The target is a death-on-curing family toxin from a Verrucomicrobiota bacterium, part of a type II toxin-antitoxin system. The sequence used may be just one domain of the protein.

Target sequence: MSESPFLYLTVEQIQALHAIAIEEFGGRPGLMDASNLQMAARVPYDVWLLDGGDIWEQAAAYAYSITHHPPYHDGNKRTALACALAFLDINGCDQHNFDEGNLFEAIGWLAKHELSRRAFAQYLRDAYDGTRGTWGEDTPEG

The site is mostly helical. One stretch, from Glu12 to Phe25, mixes nonpolar residues with glutamates and glutamines. Another supplies Ala82, Leu85, Ala86, Asp89 and Ile90, and loop residues such as Leu7 and Pro29 also contribute. The binder is a 69-residue minibinder with three helices.

Starting binder: MRKAFKLLFKLIKILQRKPAANESSEEGKKAEKAFKKFAEKLESLIENGVKLDDDELEDLFEEFLEVLE

This is the structural model for those sequences.
């Protein structure tokens, strides 16, 4: 991971994000599958390394990995979103004003295979562009 | 976004700005050890059914930030 220009979440940081997700939204705490957690921490780097994935595709890789290979008993969808947003934030894409409700709905579509990983990456990009204060033709209605 | 997530994002960003040297630096190792203890404490509280309101979570984060100083 030292070769990437991006900063990545550690296993411990993902676990802290999950703990907050459980505290905020409820559910059974606890790790169900440690291999899935380690996979989630690594897959975004692999997307950059192997596929040349941009910041949005790497953020979507966190969400895709956690929803399709759940590390936790509960809170995996919330954790998936939190990790994608944390990754964007630590790499310079602040998310102060975006609509988390719409993004969480998209996490649901991703988890059900109703939205592809690439389409979710584009959804994140579009949501971020909408929070920059530039009002364009493509601003989503809530 | 809940305050707790915003505080945690800020904490992670601070940890990521710690030493420009690779992960093996002594300062980087101390920061990661401190974060592991913080994460274990948080997880333990949640697993034991302890409810933390926003103020209590902020206090926990501030204690951790002071350790990093």
């Amino acid at each position: 991971m030292s070769e990437s220009p991006f900063l990545y979440l550690t296993v411990e940081q993902i676990q802290a994000l999950h703990a907050i997700a459980i505290e905020e939204f409820g559910g059974r705490p606890g790790l169900m599958d440690a291999s899935n957690l380690q996979m989630a921490a690594r897959v975004p780097y692999d997307v950059w390394l192997l596929d040349g994935g941009d910041i949005w595709e790497q953020a979507a890789a966190y969400a895709y990995s956690i929803t399709h290979h759940p590390p936790y008993h509960d809170g995996n969808k919330r954790t998936a979103l939190a990790c994608a947003l944390a990754f964007l934030d630590i790499n310079g894409c602040d998310q102060h004003n975006f609509d988390e409700g719409n993004l969480f709905e998209a996490i649901g579509w991703l988890a059900k295979h109703e939205l592809s990983r690439r389409a979710f990456a584009q959804y994140l990009r579009d949501a971020y562009d909408g929070t920059r204060g530039t009002w364009g033709e493509d601003t989503p209605e809530g | 976004m809940r305050k707790a997530f915003k505080l945690l994002f800020k904490l992670i960003k601070i940890l990521q700005r710690k030493p420009a040297a690779n992960e093996s630096s002594e300062e980087g190792k101390k920061a990661e050890k401190a974060f592991k203890k913080f994460a274990e404490k948080l997880e333990s509280l949640i697993e034991n059914g302890v409810k933390l309101d926003d103020d209590e979570l902020e206090d926990l984060f501030e204690e951790f930030l002071e350790v990093l100083e």

All structures and binding effects described here are computed, and none is measured. Each mutant is made from, and compared with, the best design so far, called the reference. Changes always refer to binder residues.

## Mutant 1: L8M and L52M

With L8M and L52M, computed binding stays about level. In helix 1, Met8 keeps leucine's contacts with target Ala16 and Leu17 and also reaches Ile20. In a binder loop, Met52 forms a backbone hydrogen bond to target Glu23, which Leu52 only grazes. Offsetting losses are possible, since binder Ala4 leaves target Ile20 and binder Lys36 packs less against target Glu12. Neither change is kept.

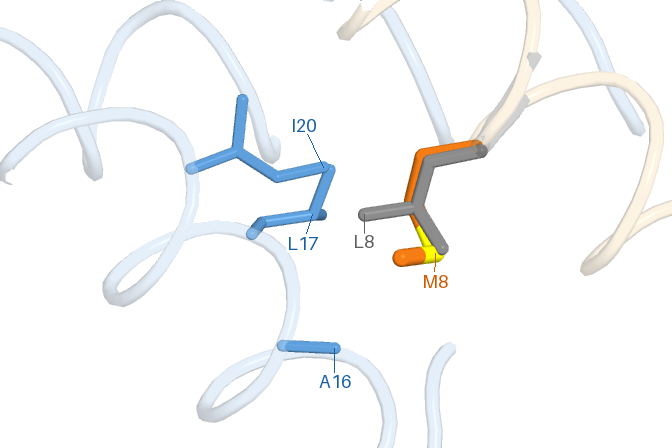
L8M beside target Ala16, Leu17 and Ile20, with the old side chain in gray, the new one in orange and target residues in blue. Only one of the repeated predictions is pictured each time, with dashes for its possible hydrogen bonds; some don't hold up in repeat predictions, and the text doesn't count them.

## Mutant 2: E43A

E43A leaves computed binding essentially unchanged. Glu43, in helix 2, only brushes target Gln15 and Ala19, and alanine still brushes Ala19. The glutamate apparently contributes little, and the reference stands.

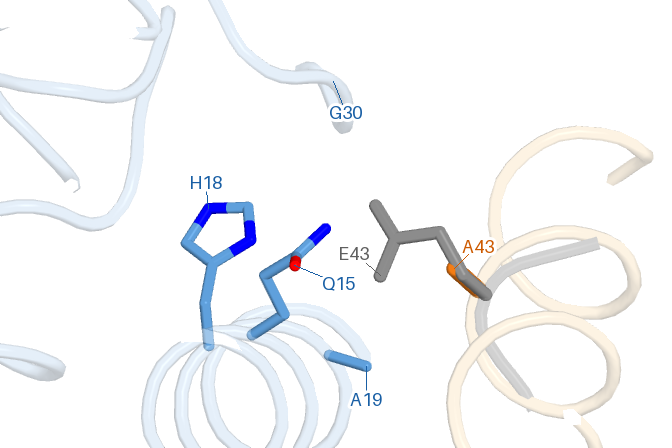
E43A near target Gln15, His18 and Ala19.

## Mutant 3: F9N and L42Y

F9N and L42Y send computed binding sharply down, and the binder can no longer be placed reliably. In the reference, Phe9 lies against target Leu17, Leu85, Ala86 and Asp89, while Leu42 covers target Ala19 and Ile20. A small polar asparagine probably suits the first patch poorly, and tyrosine may crowd the second. Either could be responsible, and both are dropped.

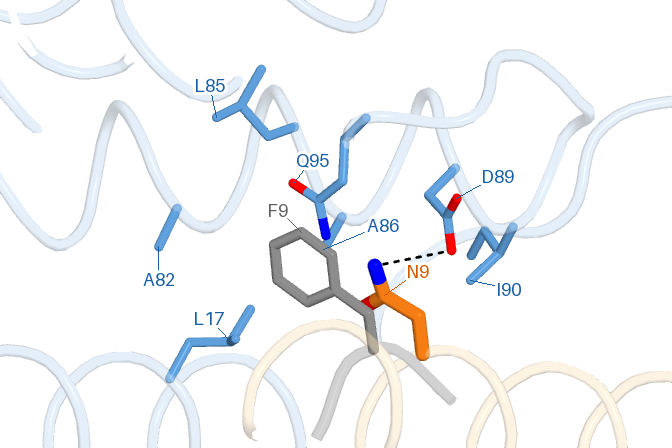
F9N among target Leu17, Leu85, Ala86 and Asp89.

## Mutant 4: M1W and F61Y

Computed binding goes down with M1W and F61Y. Binder Met1 originally rests on target Glu100 and hydrogen-bonds to it through the backbone, while Phe61, in helix 3, hardly reaches target Ile20. The changes add bulk and a hydroxyl, respectively, but the mutant's position is too uncertain to show which matters. It is set aside.

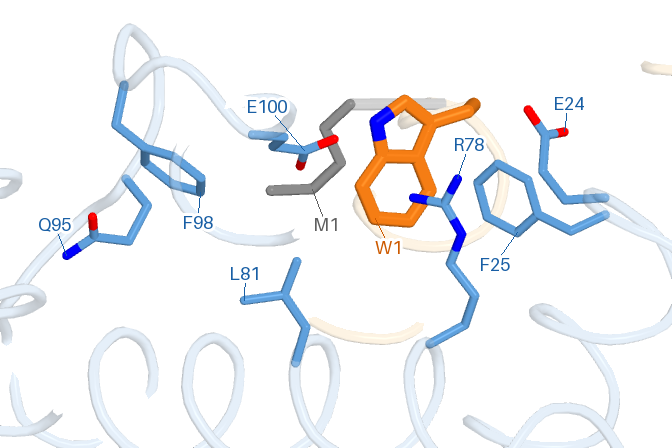
M1W, laid onto the earlier design's pose, near target Glu24, Phe25 and Glu100.

## Mutant 5: F35S

F35S alone brings a large drop in computed binding. Phe35, in helix 2, spreads across target Glu12, Gln13 and Ala16, and with serine no dependable arrangement emerges. The ring probably provides a broad packing surface that a small polar side chain cannot replace. Phe35 stays.

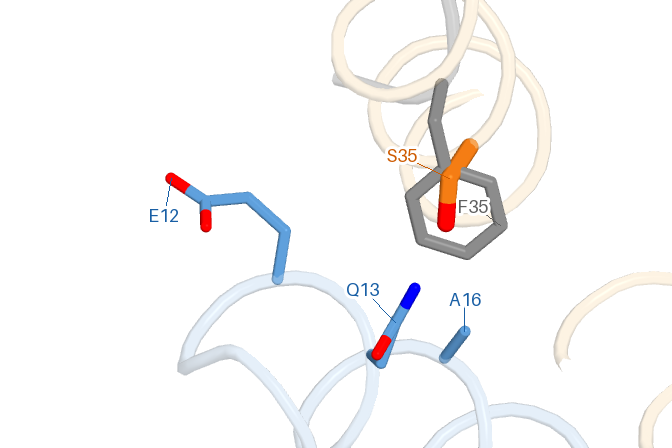
F35S opposite target Glu12, Gln13 and Ala16.

## Mutant 6: F5L and Q16N

F5L with Q16N makes little difference to computed binding. Binder Phe5 touches target Leu17, Ile20, Ala21 and Ala82, whereas leucine retains only Ile20. Binder Asn16 keeps target Leu7 but loses glutamine's contact with Ile90 and its hydrogen bonds to Gln13 and the Tyr8 backbone. The contacts do not explain why these losses cost so little. The reference is retained.

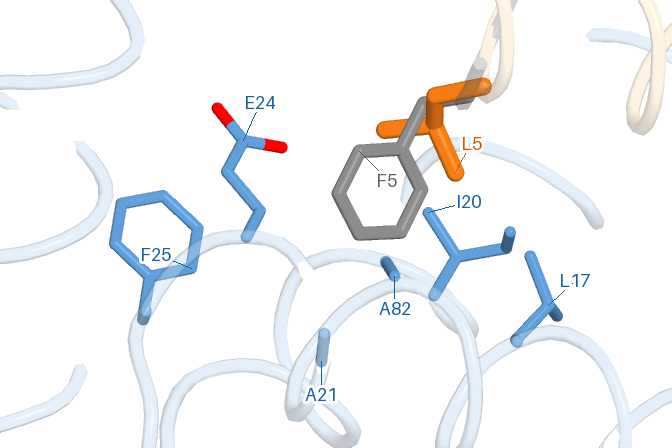
F5L near target Leu17, Ile20, Ala21 and Ala82.

## Mutant 7: R2K

After R2K, computed binding is much the same. Binder Arg2 forms salt bridges with target Glu23 and Glu24, while lysine merely skims target Glu100. Those bridges seem dispensable, perhaps because ion pairs near a chain end compete with water. The change is not adopted.

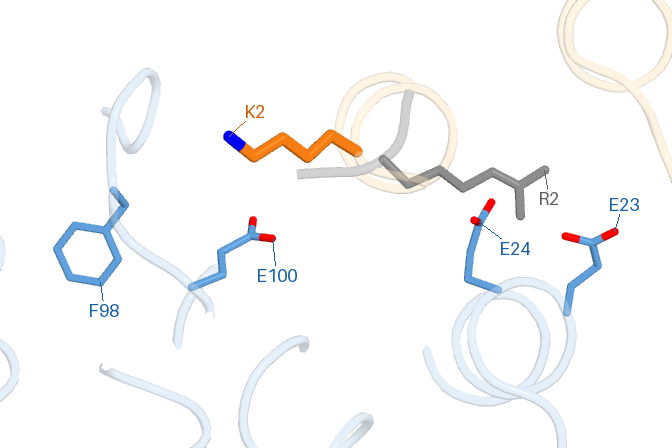
R2K with target Glu23, Glu24 and Glu100.

## Mutant 8: K36A and V67A

Computed binding holds steady under K36A and V67A. Alanine at binder position 36 gives up lysine's packing and salt bridge with target Glu12, so this ion pair also looks optional. Position 67, in helix 3, has no lasting target contact with either residue. Neither change carries forward.

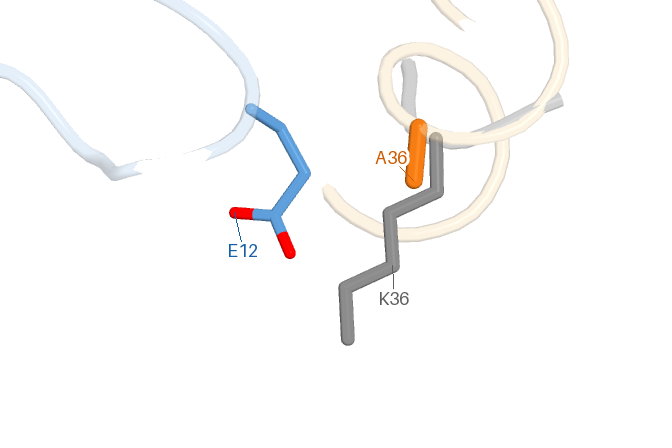
K36A beside target Glu12.

## Mutant 9: K13R and A20R

K13R and A20R raise computed binding. Binder Lys13 lies against target Asp89 and Ile90 and pairs with Asp89 and Asp94, while arginine keeps only the Asp89 salt bridge. Position 20, in a binder loop, makes no consistent contact before or after. The contacts therefore do not explain the gain, although extra positive charge may suit this acidic target. Both changes enter the reference, with neither credited alone.

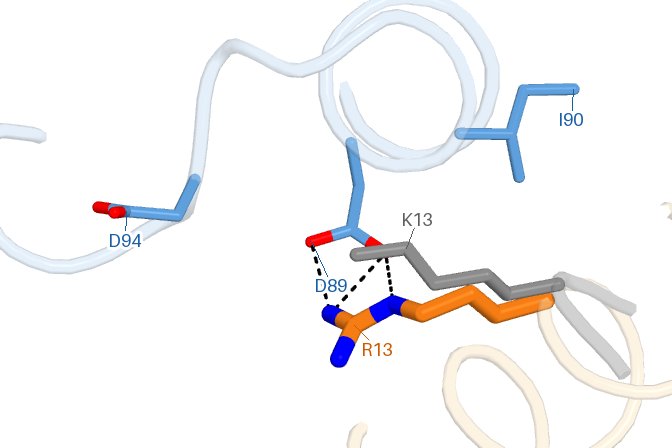
K13R near target Asp89, Ile90 and Asp94.

## Mutant 10: R2G and I46A

R2G and I46A produce no clear shift in computed binding. In the current reference, Arg2 rests against target Glu24 and Phe25, and glycine scarcely reaches Glu24. Shrinking binder Ile46 keeps target Ile22 but gives up Ala19 and Glu23, and binder Leu42 also leaves Ala19. There may be compensation, as binder Met1 gains target Ala82 and binder Asp54 moves away from the like-charged target Glu24. The reference stays.

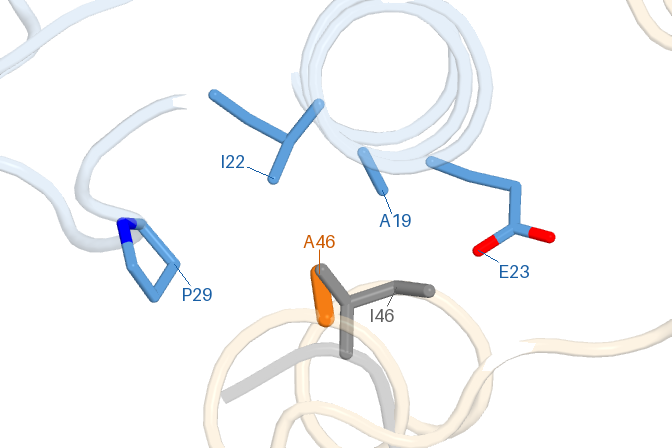
I46A facing target Ala19, Ile22 and Glu23.

## Mutant 11: Q16N

On its own, Q16N leaves computed binding about where it was. The shorter amide still meets target Leu7 but loses Ile90 and the hydrogen bond to the Tyr8 backbone. Binder Met1 also loses its bond to target Glu100, and binder Arg2 its contact with target Phe25. These interactions appear expendable, but the change offers no gain and is not kept.

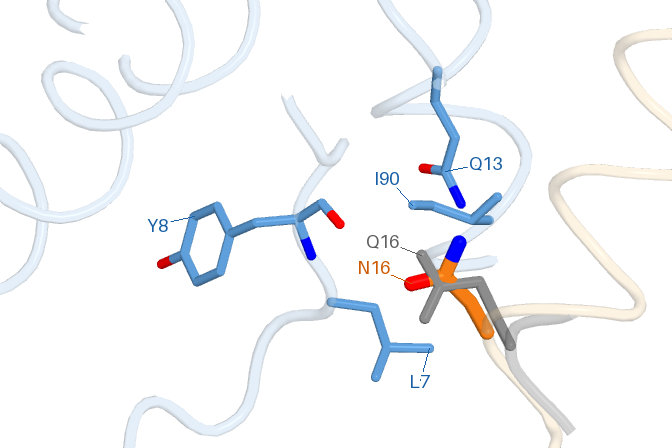
Q16N near target Leu7, Tyr8, Gln13 and Ile90.

## Mutant 12: A4W

A4W lowers computed binding. Tryptophan touches target Ile20, just as alanine does, so its bulk buys no new partner. Meanwhile binder Arg2 leaves target Phe25, binder Leu52 loses a backbone hydrogen bond to target Glu23, and binder Asp54 shifts away from target Glu24. The rigid ring may be disturbing this part of the interface, and it is discarded.

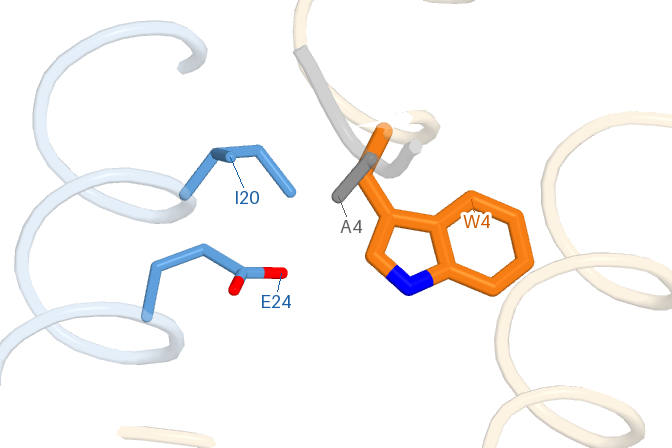
A4W beside target Ile20 and Glu24.

## Mutant 13: A4K and Q16N

Computed binding goes up with A4K and Q16N. Binder Lys4 trades alanine's contact with target Ile20 for packing and salt bridges with Glu23 and Glu24. Binder Asn16 touches target Leu7 and Ile90 without bonding to Tyr8, and the backbone hydrogen bonds from binder Met1 and Leu52 are lost.

Since Q16N alone is neutral on the same reference, Lys4 is the likely source of the gain. Unlike tryptophan, it is flexible and complements the neighboring acids. Both changes are carried forward.

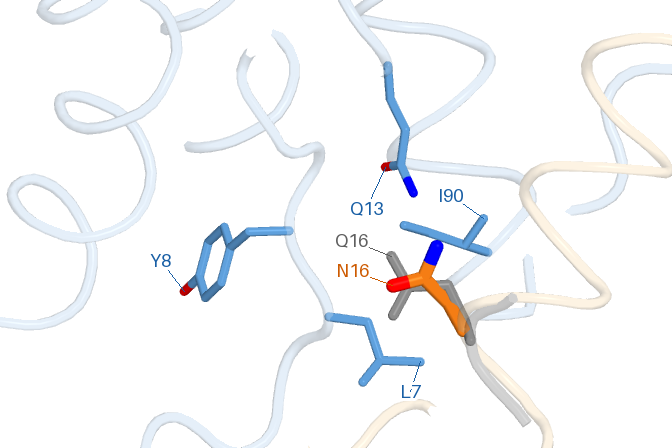
Q16N with target Leu7, Tyr8, Gln13 and Ile90.

## Mutant 14: N16L and L52Q

N16L and L52Q cause a steep fall in computed binding, leaving no trustworthy model of the complex. In the reference, Asn16 sits against target Leu7 and Ile90, and Leu52 is only just in reach of target Glu23. Position 16 may need a polar amide, or the binder loop may need a nonpolar residue at 52, where methionine is tolerated. This mutant cannot separate the two ideas and is dropped.

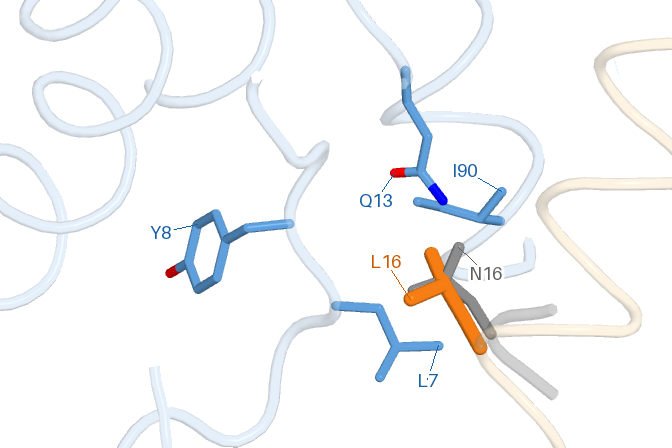
N16L near target Leu7, Tyr8, Gln13 and Ile90.

## Mutant 15: F35H and K36N

With F35H and K36N, computed binding goes far down. The reference has Phe35 on target Glu12, Gln13 and Ala16, and Lys36 on Glu12, but the mutant's placement is unreliable. Given that serine at 35 is damaging and alanine at 36 is tolerated, the smaller, more polar histidine ring is the stronger suspect, though it is not tested alone. Neither change is kept.

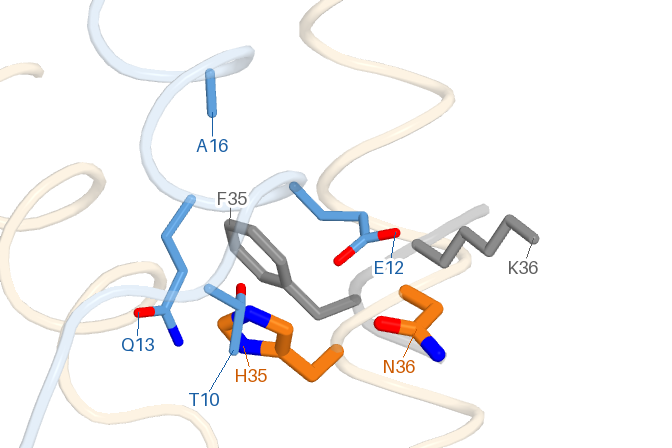
F35H and K36N, laid onto the earlier design's pose, near target Glu12, Gln13 and Ala16.

## Mutant 16: I12V and E47W

I12V with E47W takes computed binding down. Binder Val12 keeps target Gln13 but exchanges Leu17 for Ile90, while binder Trp47 touches target Pro29, as glutamate does. Valine may fill the nonpolar center less well, or tryptophan may leave a greasy surface exposed for no return. The reference is unchanged.

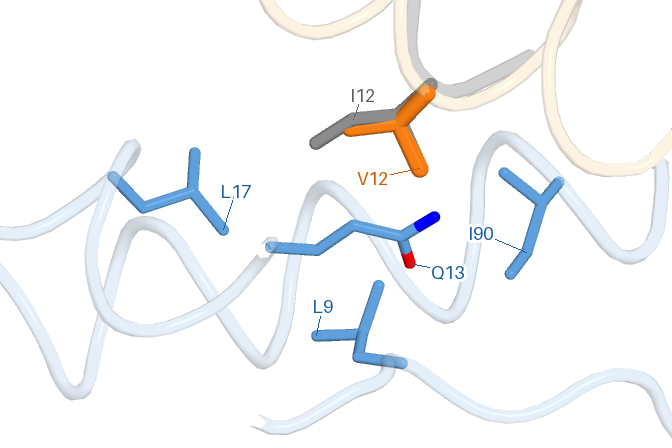
I12V among target Leu9, Gln13, Leu17 and Ile90.

## Mutant 17: A39L

Computed binding rises with A39L. Ala39, in helix 2, reaches only target Glu12, whereas leucine extends to Gln15 and Ala16 as well. Lying one turn from binder Phe35, it probably fills spare room and widens that packing surface. Leu39 joins the reference.

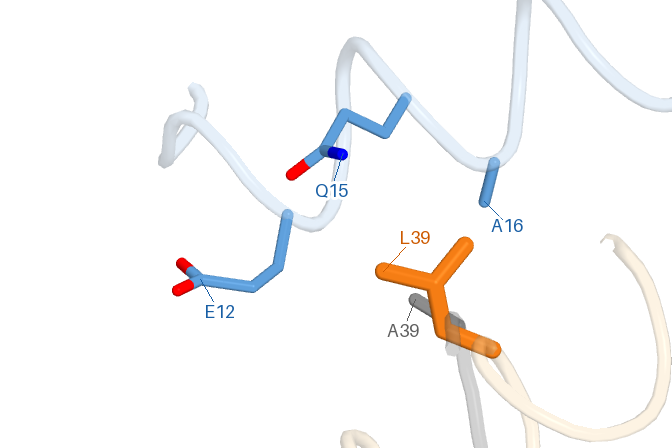
A39L against target Glu12, Gln15 and Ala16.

## Mutant 18: R17T

R17T moves computed binding up. Neither residue at this helix 1 position holds a steady target contact, and the neighboring binder Asn16 loses a hydrogen bond that it makes to target Gln13 in the reference. The contacts give no explanation, though an effect on the binder's own shape is possible. The change is kept.

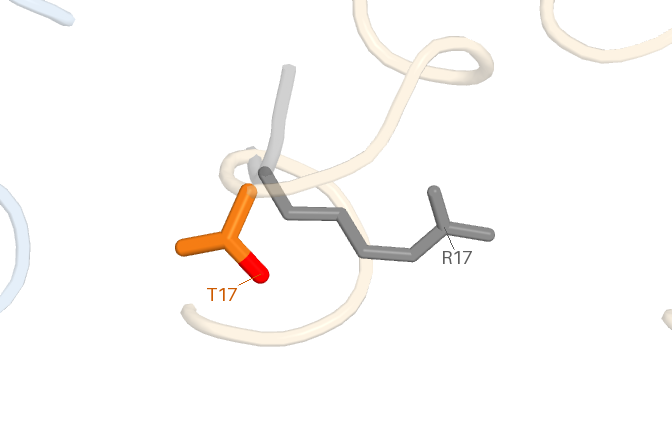
R17T, with no target residue close enough to be drawn.

## The final design

The best design is mutant 18, carrying A4K, K13R, Q16N, R17T, A20R and A39L. Its computed binding is far above that of the start, and its interface is predicted with confidence.

Final binder: MRKKFKLLFKLIRILNTKPRANESSEEGKKAEKAFKKFLEKLESLIENGVKLDDDELEDLFEEFLEVLE

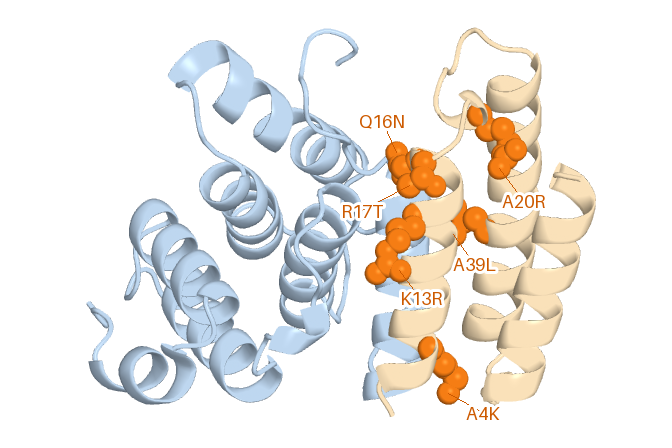
The final complex, with the target in pale blue, the binder in pale orange and side chains that differ from the start as orange spheres.

The predictions favor a nonpolar center. From helix 1, binder Phe5, Leu8, Phe9 and Ile12 surround target Leu17, with Phe9 extending to Leu85 and Ala86. From helix 2, Phe35 and Leu39 cover the surface around target Glu12 and Ala16, and Leu42 and Ile46 continue along Ala19, Ile20 and Ile22. Phenylalanine at 35 and leucine at 39 have the clearest support, while positions 5 and 46 tolerate smaller nonpolar residues.

Around that center, the predictions favor lysine at binder position 4, facing target Glu23 and Glu24, and retain a positive residue at 13, facing target Asp89. Either amide serves at binder position 16, and positions 2, 36 and 43 seem permissive. Thr17 is favored for reasons the interface does not show.

The changes to avoid, by these predictions, are a small or polar residue at 35 and tryptophan at 4. The pairs F9N with L42Y, N16L with L52Q, M1W with F61Y, and I12V with E47W are also disfavored, though the cost within each pair remains unassigned.